# A minibinder for an EF-Tu-like domain protein, step by step

Our target is the translation elongation factor EFTu-like domain-containing protein.

Here is the target sequence we work with: MADKAVGKVAHYYDKICVAVVDVTGQLKVGDTIKIAGKAEGDELVQTVESMEIDHEKVKEAKKGQSVGLKVDKKVYEGTPVYKATE

And here is our starting minibinder: SAAERAAAAKQDKAFEKKLAKLRKKVDKAAKAYPKGQRLKRKYKSLDTALGFVKNASGKERARYVREFRTSFARLERLVKLFVKNGGRFANQ

Here is the predicted structure of the unmutated complex.
């Protein structure tokens, strides 16, 4: 099964390692996300450990919301965010 | 310490006030010009960064405050230039 698109990187704060993601599909704490990097084969694969919406930690985000989450690697504005299936 | 937490809370309130004033400018610009919606998206990202500042302490917080101040200044200048340029971004 193909991974599902669940958002797009809206911004990345390098000094605090935070990606702001505009959510387009259901995203939950515990999901594994994939975000392509700049070079071929350079991909972030990471479990979502926490998310913030409106200064509050949340366990779930839905279409139309914007979340902040910590990422282990630099991500780039405009890059789709995929949720790994199964 | 209690003193550090009290200072942080006061600083957070000051940042919230600055961000609220910037929001009014962003909202006005977006009402006046079609492309101003990009400023609203940038504002939302900056507000997200403030959330992380508020939830951080110690050295981590100091780093987050520096990032927030830099990002705030950039958006503030962008809004001013956008309005001065008649609702256009510099590289259009």

Every structure and every effect on binding here is computed, not measured.

## The contacts across the target's strands and loops

We begin with K44D/L50T/E67Q, and predicted binding is much weaker. In the starting binder, Lys44 rests against the target's Ser66, Leu50 against its His55, and Glu67 against its Tyr13 and Lys15. The variant cannot be placed reliably on the target, so we have no new contacts to compare. A charge is reversed, a hydrophobic side chain shortened and an acid neutralized, and any of these could be responsible. The starting design remains the running best.

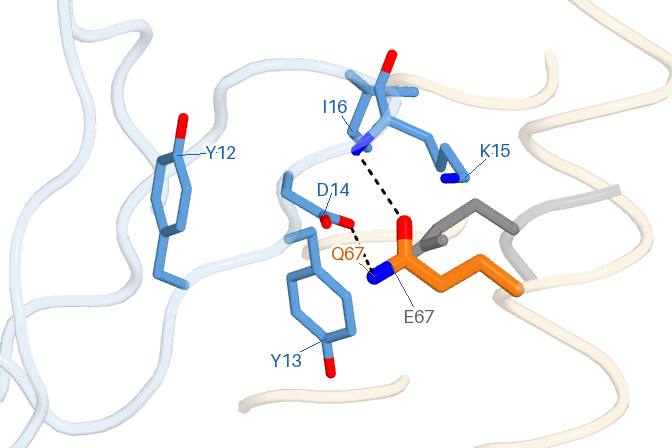
E67Q beside the target's Tyr13, Lys15 and Ile16, with the old side chain in gray, the new one in orange and target residues in blue. In every panel, a dashed line is a polar contact in that particular model; the text counts only contacts that most of the models share.

The next step is T48I, which is expected to be a stronger binder. Thr48, on the binder's helix 2, touches the target's Val20. Isoleucine keeps that contact and also reaches Ser66 and Val67 on the target's strands. Both side chains branch close to the backbone, but isoleucine is larger and has no hydroxyl, so it probably covers this partly hydrophobic patch better. We carry T48I forward.

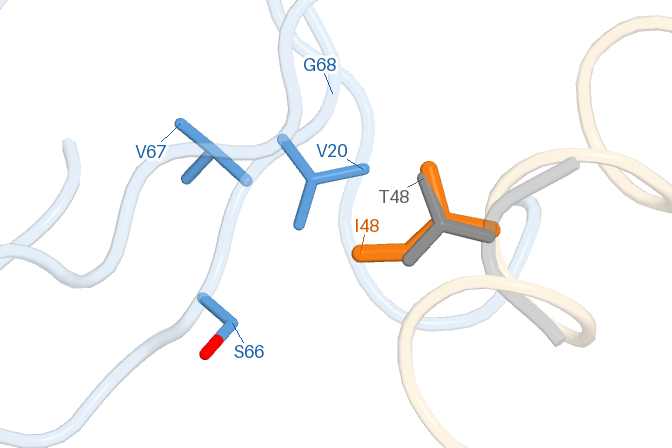
T48I with the target's Val20, Ser66, Val67 and Gly68.

With D47Y/F52H/K54S, predicted binding is far weaker. In the running best, the binder's Asp47 and Lys54 both hydrogen-bond to the target's His55, while Phe52 lies across the target's Val18, Glu52, Gly68 and Lys70. No dependable complex emerges for the variant. The smaller, more polar histidine may fill the phenylalanine's site poorly, or the hold on His55 may suffer; we cannot separate the two.

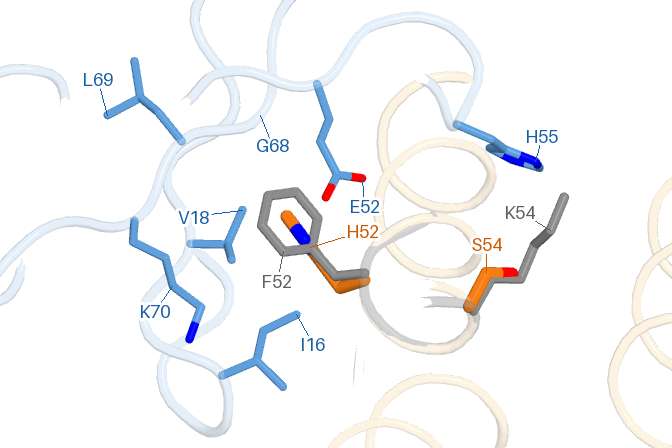
F52H and K54S, overlaid on the earlier design's pose, near the target's Val18, Glu52, His55 and Lys70.

Now take G51H/F52Y/Y64M: it is expected to be a much weaker binder, and its position on the target is uncertain. The binder's Gly51 only grazes the target's Glu52 and His55, and there may be little room for a ring there. Position 52 gains a hydroxyl that would need a partner if buried. And methionine gives up the hydroxyl of the binder's Tyr64, a residue that leans on the target's Ile16 and hydrogen-bonds to its Lys70. Each change is a suspect.

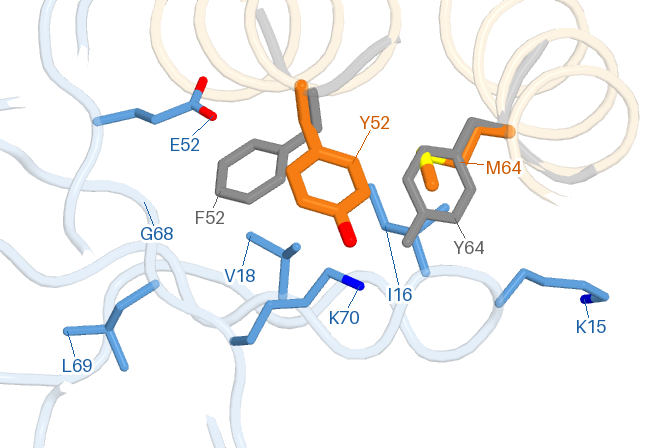
F52Y and Y64M, overlaid on the earlier design's pose, with the target's Ile16, Val18, Glu52 and Lys70.

I48R/F52N/N55L makes predicted binding much weaker, with no convincing bound arrangement. The binder's Ile48 and Phe52 both lay hydrophobic surface on the target's strands, and here one becomes charged and the other small and polar. Meanwhile, leucine's side chain cannot make the hydrogen bond from the binder's Asn55 to the target's Glu52. The chemistry looks mismatched throughout, although no change is tested alone.

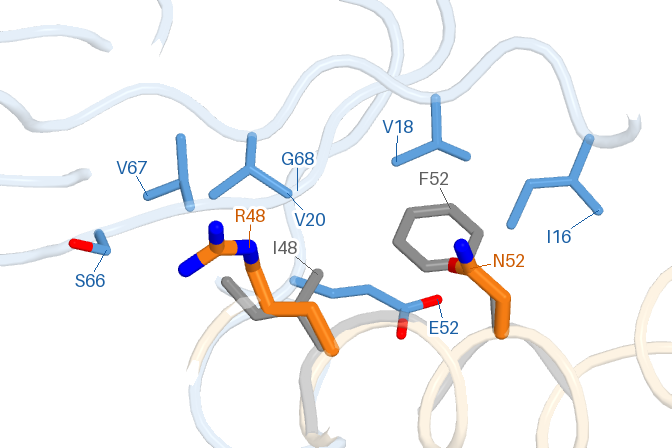
F52N and I48R, superimposed on the earlier design's pose, among the target's Val18, Val20, Glu52, Ser66 and Val67.

## Around the target's His55, Tyr13 and Lys15

What about L50T by itself? Predicted binding is weaker. Threonine still touches the target's His55, as leucine does, but the binder's Lys54 loses both its packing and its hydrogen bond with that histidine. New contacts appear, including a salt bridge from the binder's Lys44 to the target's Asp54, yet they apparently do not compensate. A larger hydrophobic side chain at position 50 may help organize the contacts around His55. We keep leucine.

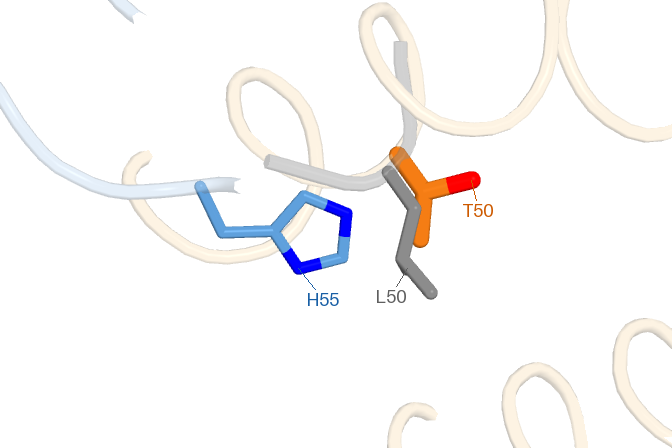
L50T next to the target's His55.

For S45V/Y64F/S71V, predicted binding is far weaker, and we get no trustworthy placement. The binder's Ser45 sits against the target's Tyr13 and Val20, with a backbone hydrogen bond to Tyr13, so a branched valine might crowd it. Phenylalanine at 64 lacks a hydroxyl to offer the target's Lys70. The binder's Ser71 only brushes Tyr13, but we cannot rule that change out either.

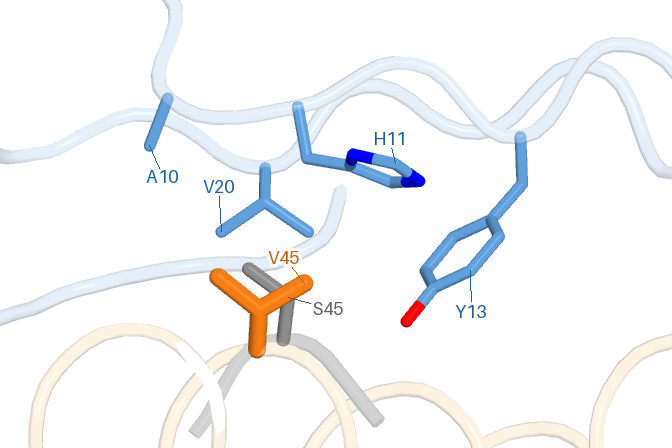
S45V with the target's Ala10, His11, Tyr13 and Val20.

R63W, on helix 3, is expected to be a weaker binder. The arginine hydrogen-bonds to the backbone of the target's Lys15, whereas tryptophan merely skims its Ile16. The binder's Asn55 gains a hydrogen bond to the backbone of the target's His55, to no net benefit. Perhaps the cost lies in trading a polar contact for a bulky ring that finds little to rest on.

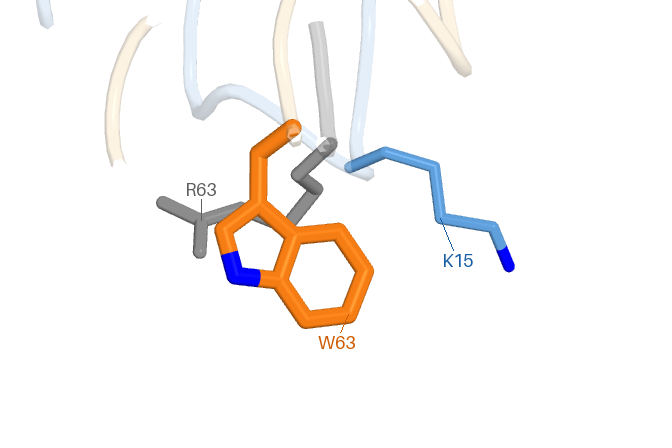
R63W near the target's Lys15.

Back on helix 2, L46Y gives much weaker predicted binding. The binder's Leu46 engages the target's Tyr13 through a backbone hydrogen bond, which tyrosine could in principle make too. Yet the variant has no reliable binding geometry, and that contact does not tell us why. The larger ring may disturb the local fit or the binder's own fold.

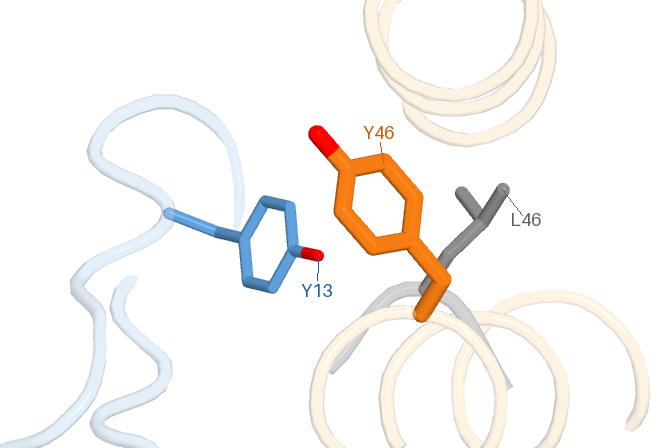
L46Y alongside the target's Tyr13.

Combine that change with two others, as S45M/L46Y/E60N, and predicted binding is again far weaker than for the running best, with no clear placement. Methionine adds bulk where the binder's Ser45 meets the target's Tyr13 and Val20, and E60N removes a charge that hardly reaches the target's Lys70. Since L46Y alone does great harm, we learn only that its companions do not rescue it.

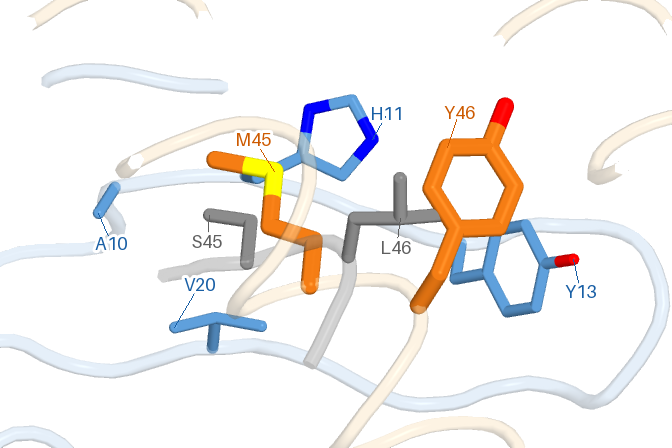
S45M and L46Y by the target's Ala10, His11, Tyr13 and Val20.

L46A leaves predicted binding essentially unchanged. Alanine keeps the backbone hydrogen bond to the target's Tyr13, and the binder's Asn55 picks up its bond to the backbone of the target's His55. So leucine's side chain seems dispensable here, which supports the idea that tyrosine is too big. The running best still carries only T48I.

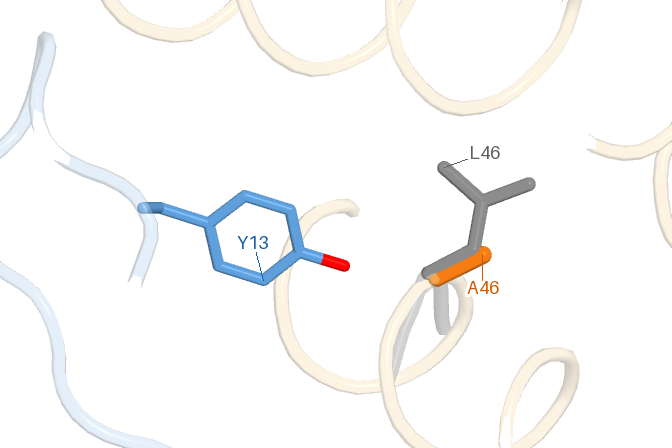
L46A beside the target's Tyr13.

## The binder's helices, from the contact face to its margins

Our next step, K35L/A49L/L50F, is expected to give a stronger binder. Leu49 lies against the target's Tyr13, as alanine did, and Phe50 takes over leucine's contact with the target's His55. Position 35 has no lasting contact with the target before or after. The binder's Asn55 gains the bond to the His55 backbone, and its Ser45 stops packing against Tyr13. We have seen that Asn55 bond without any improvement, so fuller coverage of the target's two rings is a more appealing explanation, though no single change can take the credit. All three join the running best.

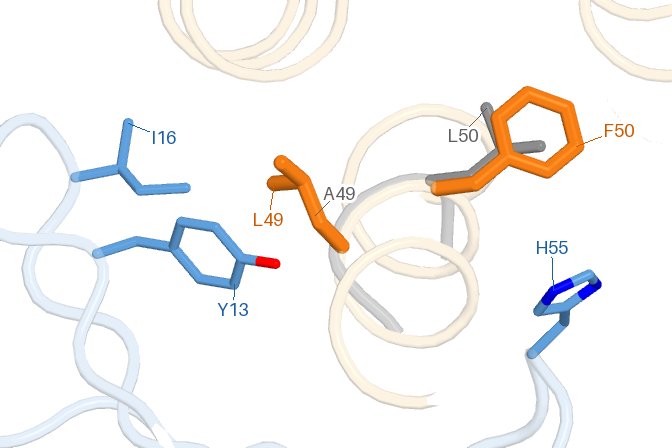
A49L and L50F with the target's Tyr13, Ile16 and His55.

From there we try F50L/R63A/V79T, and predicted binding is stronger. Position 50 returns to leucine and still touches the target's His55, so phenylalanine is not required. The binder's Arg63 has by now lost its bond to the target's Lys15 and only grazes Ile16, as does the alanine replacing it. Neither residue at 79 makes steady contact with the target. The binder's Asn55 now also packs against the target's Glu52, which may help, but the contacts do not clearly explain the gain. This becomes the running best.

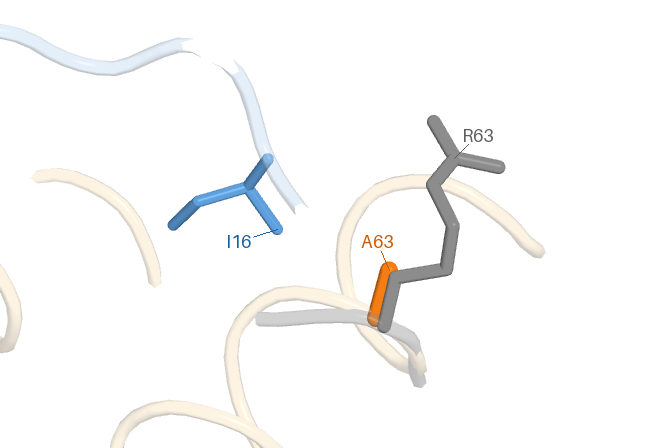
R63A near the target's Ile16.

I48S/G51H/K54Q is expected to be a far weaker binder, and it finds no well-defined position on the target. Serine probably cannot span the target's Val20, Ser66 and Val67 as Ile48 does. Histidine again adds bulk at the binder's Gly51, and glutamine replaces the lysine that holds the target's His55. The result fits our picture of position 48 without isolating it.

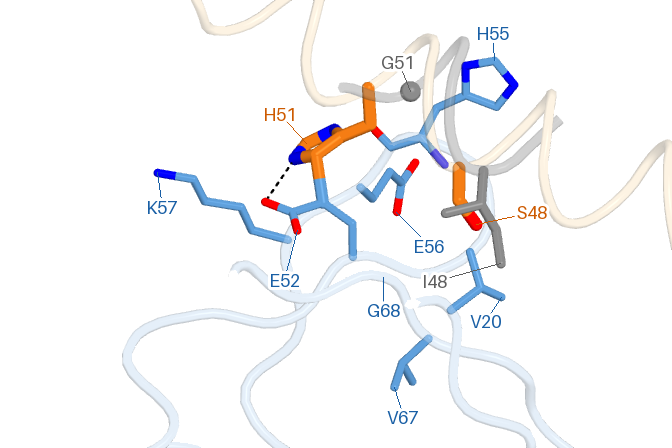
G51H and I48S among the target's Val20, Glu52, His55 and Val67.

When we make D47H/L49M/F52I, predicted binding is much weaker, and the complex is too uncertain to inspect. The binder's Asp47 sits near a like charge, the target's Asp54, but it also hydrogen-bonds to the target's His55, so relieving the repulsion may come at a price. Methionine replaces the leucine against the target's Tyr13. And isoleucine lacks the flat ring that the binder's Phe52 spreads over the target's Val18, Glu52, Gly68, Leu69 and Lys70. Any of these could contribute.

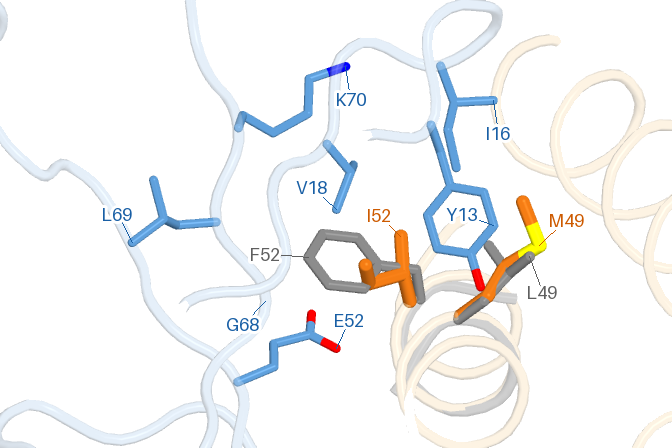
F52I and L49M with the target's Tyr13, Val18, Glu52, Gly68, Leu69 and Lys70.

On helix 3, E67H makes predicted binding far weaker. The binder's Glu67 lies against the target's Tyr13 and Ile16; histidine keeps Tyr13 but exchanges Ile16 for Lys15. A new salt bridge between the binder's Glu60 and the target's Lys70 does not make up the difference. Losing the Ile16 contact, or a negative charge near Lys15, may be the cause. Our first step also removed this charge, though alongside other changes.

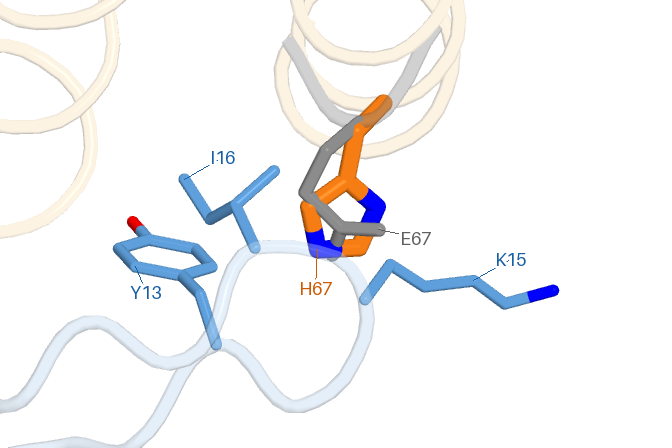
E67H beside the target's Tyr13, Lys15 and Ile16.

Over on helix 1, E16D gives about the same predicted binding. Glutamate and aspartate each make only glancing contact with the target's His55, so shortening this peripheral side chain while keeping its charge probably matters little. The running best stays as it is.

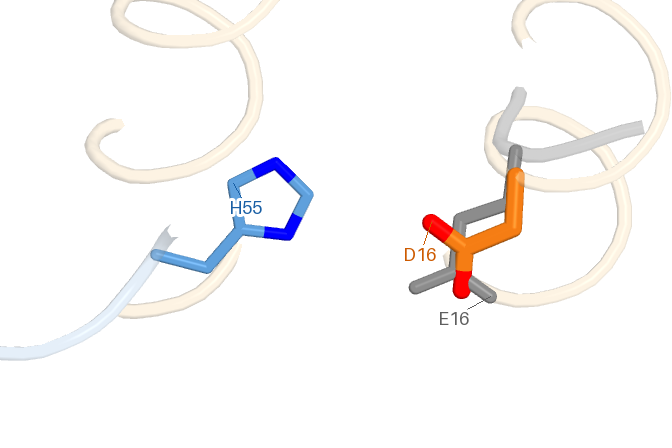
E16D and the target's His55.

## The interface as a whole

The best design overall comes from the F50L/R63A/V79T step. Relative to the start it carries K35L/T48I/A49L/R63A/V79T, with leucine restored at position 50. It is expected to be a much stronger binder than the starting design, and its interface is predicted with confidence.

Here is its sequence: SAAERAAAAKQDKAFEKKLAKLRKKVDKAAKAYPLGQRLKRKYKSLDILLGFVKNASGKERAAYVREFRTSFARLERLTKLFVKNGGRFANQ

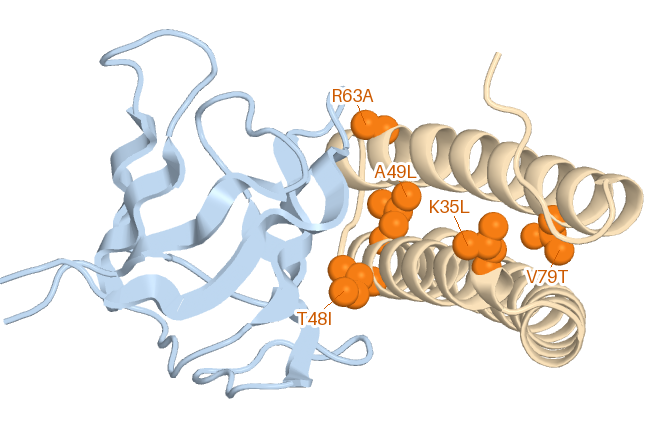
The whole final complex, with the target in pale blue, the binder in pale orange and side chains that differ from the start as orange spheres.

So what does this target want? The predictions favor a helix 2 that lays hydrophobic side chains on the target's strands: Ile48 over Val20, Ser66 and Val67, Leu49 against Tyr13, and Phe52 across Val18 and Gly68 to Lys70. Ile48 is the one gain we can assign to a single change. Leu49 arrives in company, as does every poorly performing replacement of Phe52.

Around that core, the favored design holds the target's His55 with a hydrophobic Leu50 and hydrogen bonds from Asp47, Lys54 and Asn55. Its Lys44 hydrogen-bonds to the target's Ser66, while Ser45 and Leu46 make backbone hydrogen bonds with the target's Tyr13. From helix 3, Tyr64 hydrogen-bonds to the target's Lys70, and an acidic Glu67 sits against its Tyr13 and Ile16.

On the binder, the predictions argue against tyrosine at 46, threonine at 50, tryptophan at 63 and histidine at 67, and less directly against added bulk at 45 or 51. They favor filling out the hydrophobic contact with the strands while preserving the polar contacts around it.